# Shaping an antibody interface against PRE4

The target is the transcription factor PRE4 from Arabidopsis thaliana.

Target sequence: MSSRKSRSRQTGASMITDEQINDLVLQLHRLLPELANNRRSGKVSASRVLQETCSYIRNLSKEVDDLSERLSQLLESTDSAQAALIRSLLMQ

Starting antibody Fv, numbered sequentially along each chain: VH: QVQLVQSGAEVKKPGSSVKVSCKASGGSLSEELVHWVRQAPGQGLEWMGEILQLFGRIDYNQRFKGRVTITADESTSTAYMELSSLRSEDTAVYYCARTEVVDYRFVIGIWGQGTLVTVSS VL: DIVMTQTPLSLSVTPGQPASISCRSSQSLVDDDGDNSLHWYLQKPGQSPQLLIYEGSNRFSGVPDRFSGSGSGTDFTLKISRVEAEDVGVYYCMQASPEPITFGQGTKLEIK

Modelled complex:
């Protein structure tokens, strides 16, 4: 089928169409809080989405690490059976 | 196909408040910008503010500072606009509108039917 | 705030004749991607606004090809090549970036 939508029909590798890429970029855009301002109007830019995705993942990883450290500090300062139970659930 | 259905017309006295609802069917409101726009009789369109509920972001036109409150309820797919300290100049049709994606671009293409609010003594 | 100025504010057109509406912004509407954040709406009598043209020149789905948009930066034009009875209403230009969103005053199109 000669279609304006596909370019890579003949490769033996995994074929990802331009439309699949654009749909994934759109799905990512909808999840990125730093791109909220450009949802009034304008293009869904793959370059901008990828940059913000990397930044967002990096920030989330840091937040998880910070929260884990704070939870550990709170558990160390608490000498109750509840603290022991919480530690056992986190080791699962 | 998303449709926006707004609450019915209201008659209010000066100094009171009004809360207009905007319910989506056939789609979600939480992941898209929802706008509020009003139109006084015989006049043009005036943007009041917007909400993106997924991230808790709300922006108001400074012209309405302190009188407009925009909220949304994800469980019912409903957005709300409340205008307080009503004056006769607030008599208008109030519209909600939502963004959609066309050819991988954001546009404001989905509009509610409008809600007439009349403010008179 | 960006001021949007439409001319004319009223048009009376014989059916089948062309119509042209101008919109001028107080500053450039070119966004970071090089696209124009300028859109055209039609509000037919008793109806909500409906999108006609987005980003200066793109026709929205279902809009007849007799409607076209042109221009860039601060000067934009909506053209109707052959006006029909169903085209009656008020036409608005709108800019959507930056905040606040602002509209032109509207251009009322009537059939004479």
């Amino acid at each position: 089928m000669s279609s304006r939508k596909s370019r890579s029909r003949q490769t033996g590798a995994s074929m990802i169409t331009d439309e699949q890429i654009n749909d994934l970029v759109l799905q990512l855009h909808r999840l990125l809080p730093e791109l909220a301002n450009n949802r009034r109007s304008g293009k869904v830019s793959a370059s901008r989405v990828l940059q913000e995705t990397c930044s967002y993942i990096r920030n989330l990883s840091k937040e998880v690490d910070d929260l884990s450290e704070r939870l550990s500090q709170l558990l160390e300062s608490t000498d109750s059976a509840q603290a022991a139970l919480i530690r056992s659930l986190l080791m699962q | 196909q998303v449709q926006l259905v707004q609450s019915g017309a209201e008659v209010k006295k000066p100094g009171s408040s009004v809360k207009v609802s905007c319910k989506a069917s056939g789609g979600s409101l939480s992941e898209e910008l929802v706008h509020w726009v009003r139109q006084a009789p015989g006049q043009g369109l005036e943007w009041m503010g917007e909400i993106l509920q997924l991230f808790g972001r709300i922006d108001y036109n400074q012209r309405f500072k302190g009188r407009v409150t925009i909220t949304a309820d994800e469980s019912t797919s409903t957005a709300y606009m409340e205008l307080s300290s009503l004056r006769s100049e607030d008599t208008a049709v109030y519209y909600c509108a939502r963004t959609e994606v066309v050819d991988y671009r954001f546009v404001i293409g989905i509009w509610g039917q409008g809600t007439l609010v009349t403010v008179s003594s | 705030d960006i001021v949007m100025t439409q001319t004319p504010l009223s048009l009376s057109v014989t059916p089948g004749q062309p119509a042209s509406i101008s919109c001028r912004s107080s500053q450039s509407l070119v966004d970071d991607d090089g696209d124009n954040s300028l859109h055209w709406y039609l509000q037919k009598p008793g109806q909500s606004p409906q999108l006609l043209i987005y980003e200066g020149s793109n026709r929205f789905s279902g809009v007849p090809d007799r409607f076209s948009g042109s221009g860039s930066g601060t000067d934009f034009t909506l053209k109707i090549s052959r006006v029909e009875a169903e085209d009656v209403g008020v036409y608005y230009c709108m800019q959507a970036s930056p905040e606040p969103i602002t509209f032109g005053q509207g251009t009322k199109l009537e059939i004479k």

Every structure and outcome here comes from comparing computed predictions, and none is measured.

## The heavy-chain loops

Problem 1. Would the heavy T99E+Y104M+R105Y variant, altered in CDR-H3, be a stronger or a weaker candidate for binding?

Solution. Neither; it is predicted to be about equivalent, so the starting design remains the reference, the best so far on which each new design is built. Heavy Met104 trades a hydrogen bond to target Asp23 for packing against Val25, Leu26 and Val44, and heavy Tyr105 removes a positive charge beside target Lys43. Heavy Glu99 meets target Arg40, but the pose shifts and heavy Glu50 loses its salt bridge to that arginine. Gains and losses may cancel.

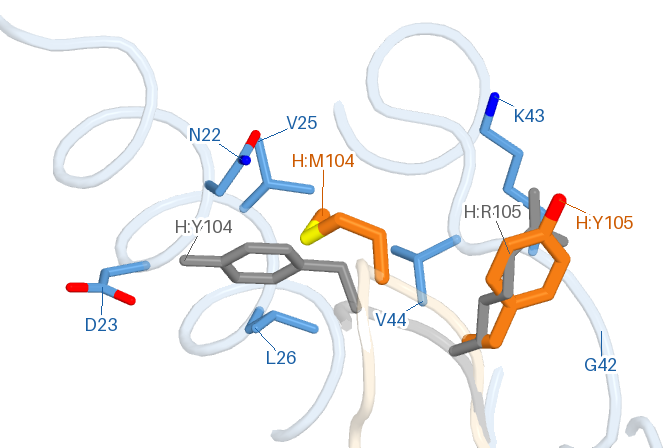
Heavy Y104M and R105Y near target Asp23, Leu26, Lys43 and Val44, with old side chains gray, new ones orange and target residues blue. Only one of the repeated predictions is pictured each time, with dashes for its possible hydrogen bonds; the text follows the consensus of the predictions, so the two can differ.

Problem 2. Classify the effect on affinity of heavy L33P+R105S, in CDR-H1 and CDR-H3: enhancing, neutral or detrimental?

Solution. Slightly detrimental, by prediction. In the reference, heavy Leu33 rests against target Arg39 and Arg40, and heavy Arg105 against target Gly42 and Lys43. The variant cannot be placed reliably, so the fate of those contacts is unknown.

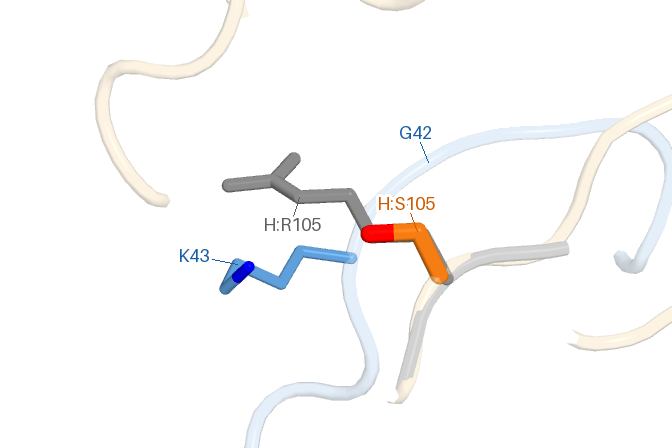
Heavy R105S beside target Gly42 and Lys43.

Problem 3. Would heavy Y104Q+F106L, both in CDR-H3, compromise the hold on the target?

Solution. Unlikely; the predicted hold stays about the same, and the reference stands. The original heavy Tyr104 touches target Asn22 and Asp23, while heavy Phe106 lies among target His29, Arg39, Ser41 and Val44. Without a trustworthy pose, the tolerance for losing both rings goes unexplained.

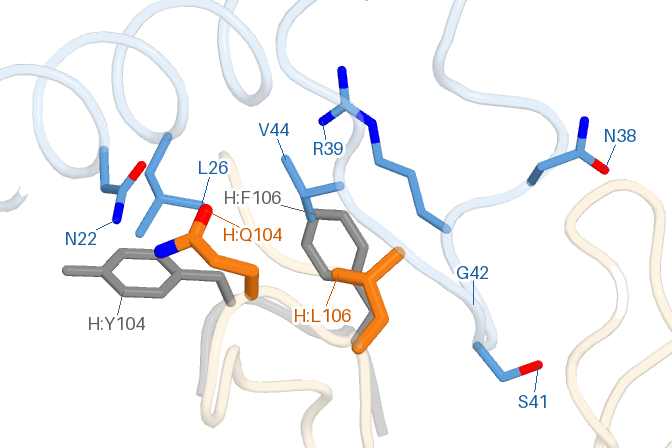
Heavy Y104Q and F106L near target Asn22, Leu26, Arg39 and Val44.

Problem 4. What happens to binding with heavy Y104M alone?

Solution. It is predicted to go up, and this design becomes the reference. Methionine gives up the hydrogen bond to target Asp23 but keeps the contact with Asn22 and the backbone pairing with Val44. It also settles against target Val25, Leu26 and Val44. A flexible, nonpolar chain probably fits this hydrophobic patch better than a rigid ring does.

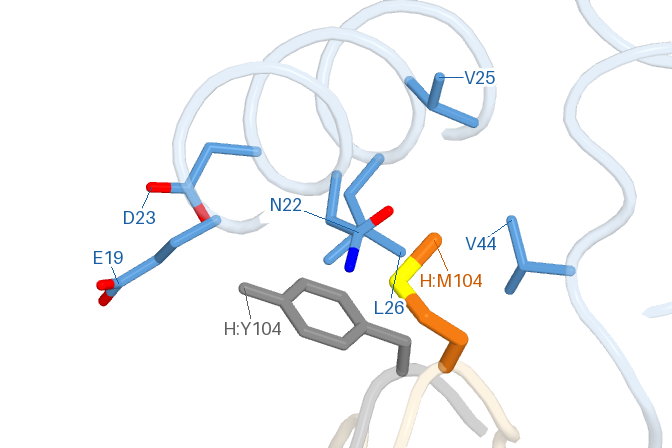
Heavy Y104M among target Asn22, Asp23, Val25, Leu26 and Val44.

Problem 5. Would heavy E31L, in CDR-H1, make a stronger or a weaker candidate?

Solution. Weaker, the prediction suggests. Leucine keeps the backbone hydrogen bond to target Arg39 but loses glutamate's contact with Arg30. Elsewhere, heavy Glu32 gains a salt bridge to target Arg39 while heavy Asp59 loses one to target Arg40. An acidic side chain plausibly suits this arginine-rich surface better.

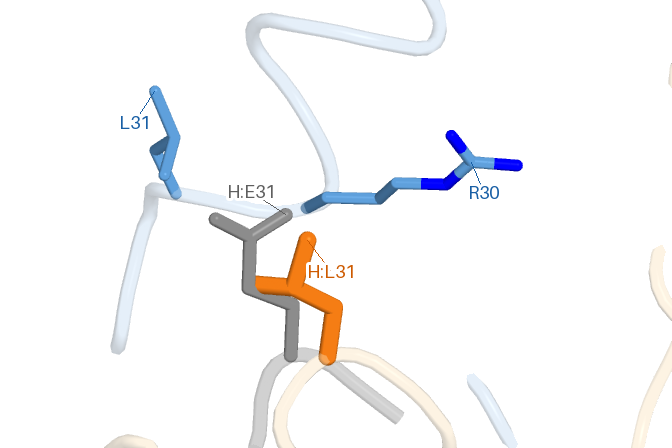
Heavy E31L beside target Arg30 and Leu31.

Problem 6. Is heavy F55Y+M104T, in CDR-H2 and CDR-H3, enhancing, neutral or detrimental for affinity?

Solution. Strongly detrimental, as computed. In the reference, heavy Phe55 covers target Leu31, Leu32 and Pro33, and heavy Met104 covers the patch around target Val25. Both swaps put hydroxyls at hydrophobic contacts, which may be costly, but no dependable pose emerges to show what each does.

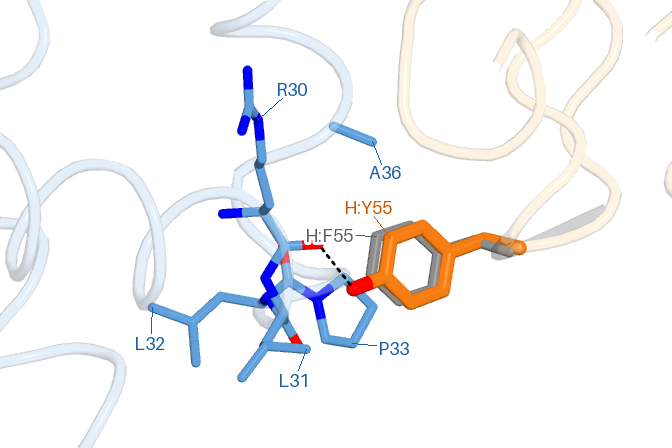
Heavy F55Y near target Leu31, Leu32, Pro33 and Ala36.

## Both chains along the target stretch from His29 to Val44

Problem 7. Would heavy F106Y + light S37I, the latter in CDR-L1, compromise the hold?

Solution. Unlikely; the hold is expected to tighten slightly, and both swaps enter the reference. Heavy Tyr106 keeps phenylalanine's packing and its backbone pairing with target Gly42, while adding hydrogen bonds to target His29 and Arg39. Light Ile37, like the serine before it, only grazes the target. The added hydroxyl is a plausible explanation, although the two swaps are not tested separately.

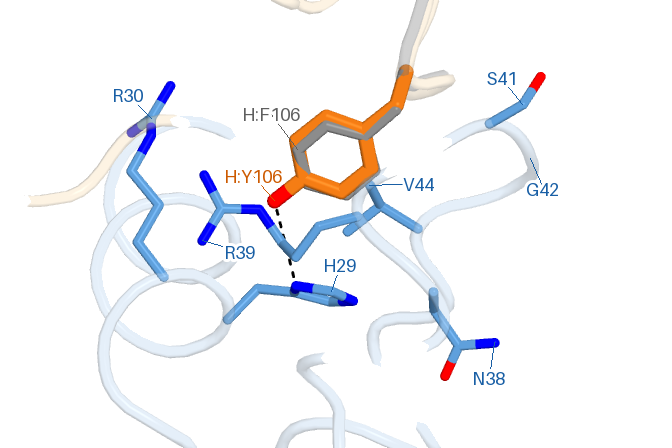
Heavy F106Y among target His29, Arg39, Ser41, Gly42 and Val44.

Problem 8. What happens to binding with heavy F55V + light E55H, the latter in CDR-L2?

Solution. Predicted binding goes down. Heavy Val55 still reaches target Leu31 and Pro33, but not Leu32 and Ala36, which the reference's ring also covers. Light His55 forms a hydrogen bond to the backbone of target Ser41, where glutamate makes little contact. The smaller hydrophobic footprint may outweigh that gain, though either swap could be responsible.

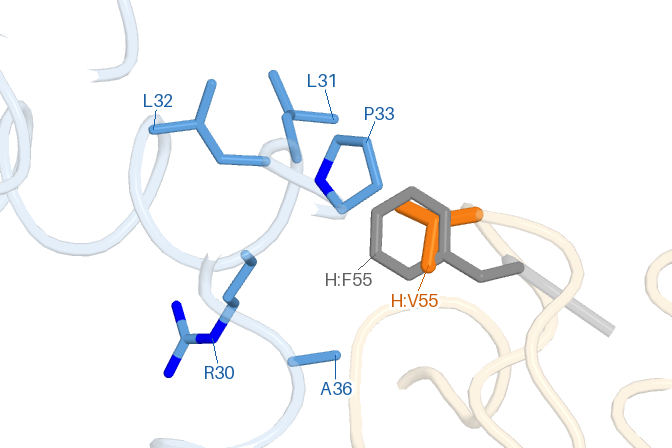
Heavy F55V facing target Leu31, Leu32, Pro33 and Ala36.

Problem 9. Would heavy F55Y alone give a stronger or a weaker candidate?

Solution. Weaker, as modelled. Tyrosine forms hydrogen bonds to the backbone of target Arg30, Leu31 and Leu32 and stays against Pro33 and Ala36, but it loses the packing on both leucines. A hydroxyl must shed water to enter an interface, and the new bonds probably fail to repay both that cost and the lost nonpolar contact.

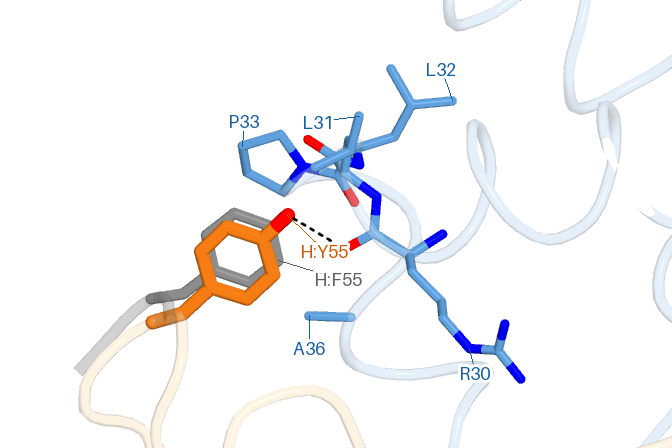
Heavy F55Y beside target Arg30, Leu31, Leu32, Pro33 and Ala36.

Problem 10. Classify the effect of heavy Y106R on affinity: enhancing, neutral or detrimental?

Solution. Detrimental, in the prediction. Arginine retains hydrogen bonds to target His29 and Gly42, but loses the packing against His29 and the hydrogen bond to Arg39. It also brings a positive charge close to target Arg30 and Arg39, so repulsion likely contributes.

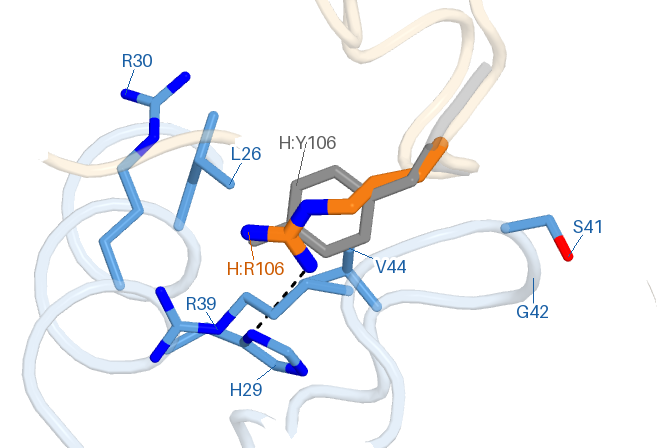
Heavy Y106R near target His29, Arg30, Arg39 and Val44.

Problem 11. Would heavy Y106S compromise the hold?

Solution. Yes, and the predicted loss is large. No reliable pose is available to inspect. Serine is presumably too short to fill the space that tyrosine occupies among target His29, Arg39, Ser41 and Val44, or to deliver its hydroxyl to the same partners.

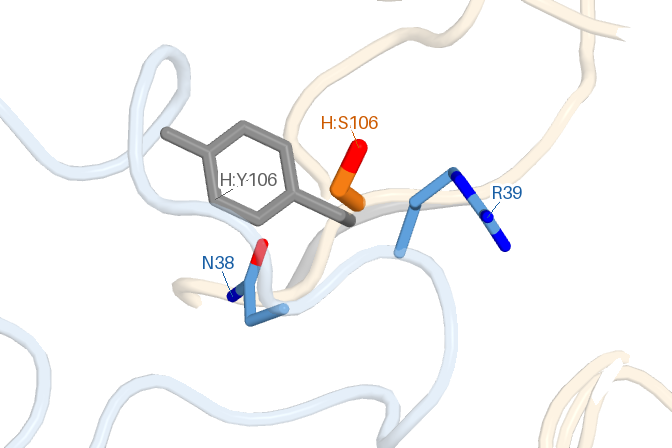
Heavy Y106S near target Asn38 and Arg39, with the old binder laid onto the new pose.

Problem 12. What happens to binding with heavy M104I + light E55H?

Solution. It is expected to fall. Heavy Ile104 keeps the backbone pairing with target Val44, but leans on Lys43 instead of the patch formed by Asn22, Val25, Leu26 and Val44. Light His55 again bonds to the backbone of target Ser41. Isoleucine's shorter, branched shape may fit the patch poorly, though its effect is not isolated.

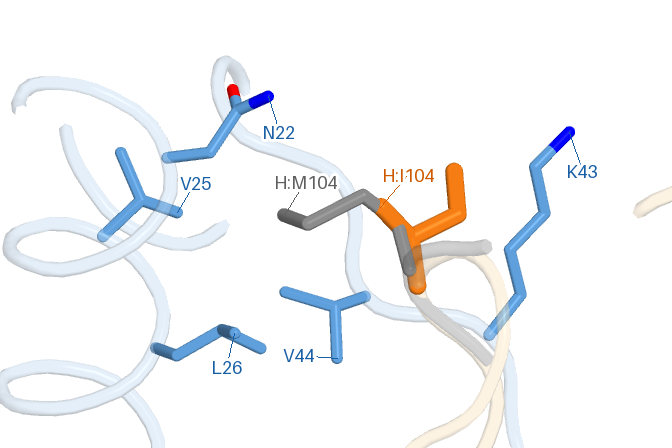
Heavy M104I near target Asn22, Val25, Leu26, Lys43 and Val44.

## The CDR-H3 tip and the surrounding loops

Problem 13. Would heavy R57K+R105Y + light D31N, spanning CDR-H2, CDR-H3 and CDR-L1, be a stronger or a weaker candidate?

Solution. Slightly stronger, by prediction, and all three swaps join the reference. Heavy Lys57 keeps the hydrogen bond to target Asn37 and adds contact with Ala36, though it sits near the like charge of Arg40. Heavy Tyr105 lies against target Gly42 and Lys43 as arginine does, but without a positive charge. Light residue 31 has no steady contact before or after. Light Asp35 and Glu55 gain hydrogen bonds to the backbone of target Lys43 and Gly42, respectively. These may help, but no single swap can take the credit.

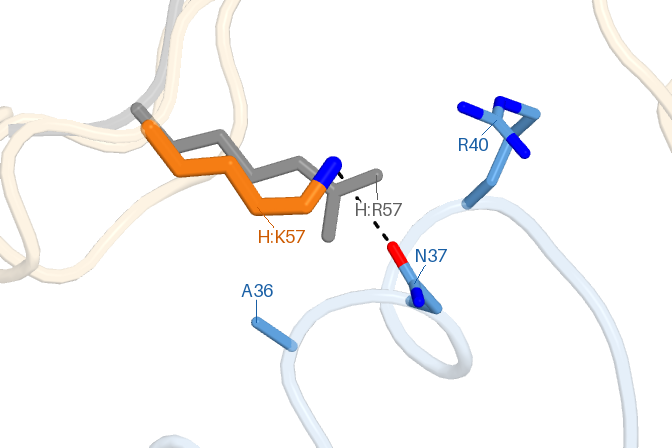
Heavy R57K beside target Ala36, Asn37 and Arg40.

Problem 14. Is heavy M104L enhancing, neutral or detrimental for affinity?

Solution. Mildly detrimental, as computed. Leucine preserves the contacts with target Asn22 and Leu26 and the backbone pairing, but no longer nestles against Val25 or Val44. Since both side chains are hydrophobic, methionine's reach and flexibility seem to make the difference.

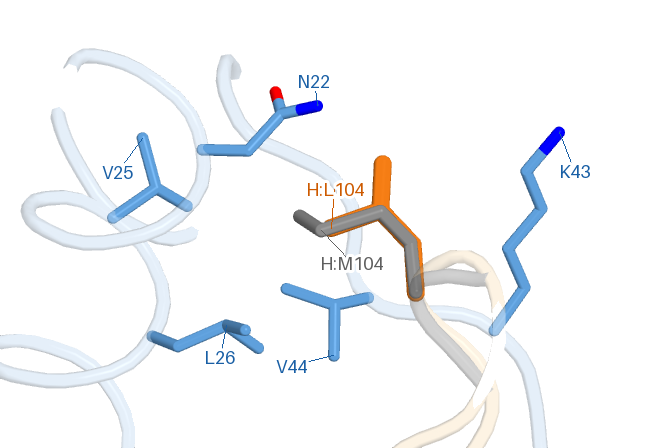
Heavy M104L among target Asn22, Val25, Leu26 and Val44.

Problem 15. Would heavy L33Q+F55M+Y105E compromise the hold?

Solution. Yes, the modelled hold weakens. Heavy Gln33 still touches target Arg39 and Arg40, and heavy Glu105 still touches target Gly42 and Lys43. Heavy Met55, however, loses target Leu32 and Ala36, and heavy Glu32 loses its salt bridge to target Arg39. These losses may explain the result, but the swaps' shares cannot be separated.

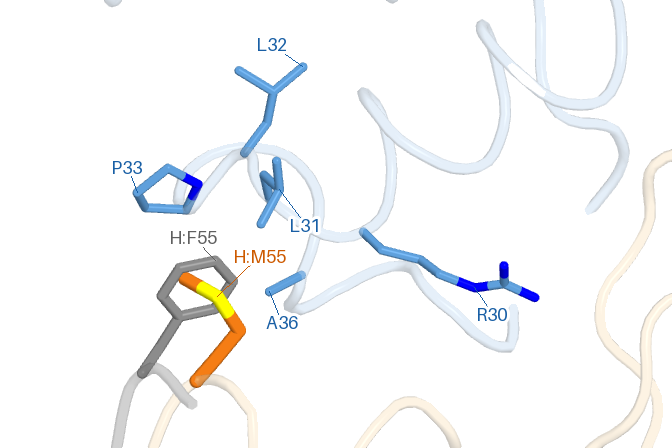
Heavy F55M facing target Leu31, Leu32, Pro33 and Ala36.

Problem 16. What happens to binding with heavy F55V + light A96Y+I101D, the last two in CDR-L3?

Solution. It is predicted to drop. Light Tyr96 turns a glancing contact with target Arg40 into packing and a backbone hydrogen bond, and light Asp101 replaces packing on that arginine with a salt bridge. Meanwhile, heavy Val55 only brushes the patch around target Leu31, and heavy Lys57 lets go of target Ala36 and Asn37. The light-chain gains apparently cannot cover the losses.

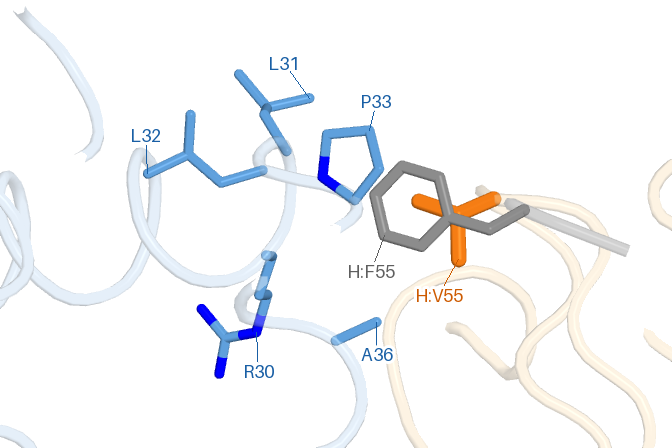
Heavy F55V near target Arg30, Leu31, Pro33 and Ala36.

Problem 17. Would heavy M104Y make a stronger or a weaker candidate in the current reference?

Solution. Weaker, the prediction says. Tyrosine regains the hydrogen bond to target Asp23 and touches Ser2, but gives up packing against Val25, Leu26 and Val44. As in design 4, covering this patch seems worth more than the polar bond beside it.

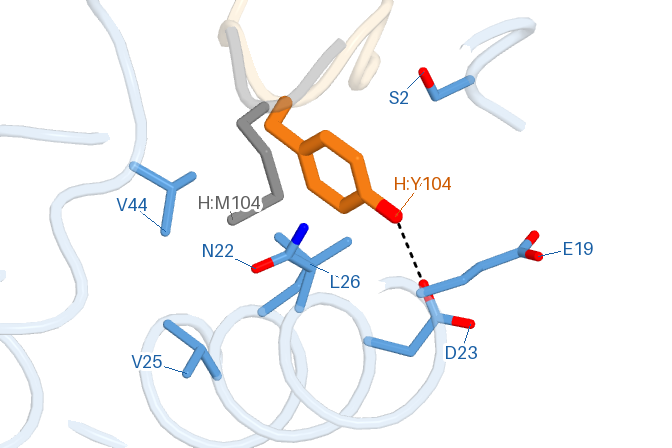
Heavy M104Y near target Ser2, Asp23, Val25, Leu26 and Val44.

Problem 18. Classify the effect on affinity of heavy E32F, in CDR-H1: enhancing, neutral or detrimental?

Solution. Detrimental, as modelled. Glutamate forms salt bridges with target Arg30 and Arg39, whereas phenylalanine merely rests against Arg30. Neighbouring heavy Glu31 also loses its backbone hydrogen bond to target Arg39. Charge pairing appears to matter more here than bulk.

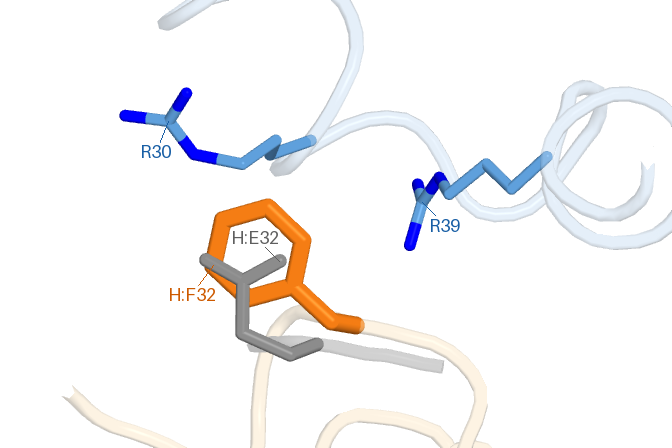
Heavy E32F beside target Arg30 and Arg39.

## The whole interface

The best design overall is design 13, which carries heavy R57K+Y104M+R105Y+F106Y and light D31N+S37I. It is predicted to bind far better than the starting design, with moderate confidence in the modelled interface.

Final sequence: VH: QVQLVQSGAEVKKPGSSVKVSCKASGGSLSEELVHWVRQAPGQGLEWMGEILQLFGKIDYNQRFKGRVTITADESTSTAYMELSSLRSEDTAVYYCARTEVVDMYYVIGIWGQGTLVTVSS VL: DIVMTQTPLSLSVTPGQPASISCRSSQSLVNDDGDNILHWYLQKPGQSPQLLIYEGSNRFSGVPDRFSGSGSGTDFTLKISRVEAEDVGVYYCMQASPEPITFGQGTKLEIK

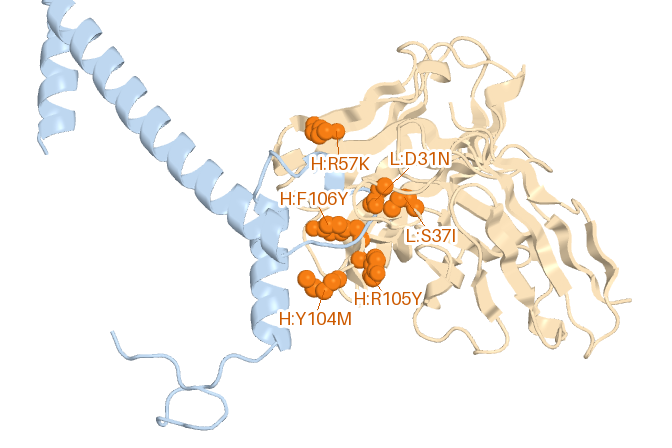
The final complex, with the target pale blue, the binder pale orange and side chains that differ from the start as orange spheres.

The predictions favor a binder that covers two hydrophobic patches on PRE4, each with a different shape. At heavy 104, flexible methionine reaches target Val25, Leu26 and Val44, where leucine does slightly worse and tyrosine plainly worse. At heavy 55, phenylalanine spans target Leu31, Leu32, Pro33 and Ala36. Tyrosine is disfavored there, as is every combination containing valine or methionine at that position.

At heavy 106, the favored design has tyrosine, which fills the space beside target His29 and Arg39 and hydrogen bonds to both. Heavy residues 104 and 106 also pair their backbones with target Val44 and Gly42. Around the target's Arg30, Arg39 and Arg40, the predictions favor keeping glutamate at heavy 31 and 32, and the best design retains salt bridges from heavy Glu50 and light Glu99.

The predictions argue against a tiny or positively charged side chain at heavy 106, against hydrophobic replacements for the CDR-H1 glutamates, and against gaining hydrogen bonds at the expense of either hydrophobic patch.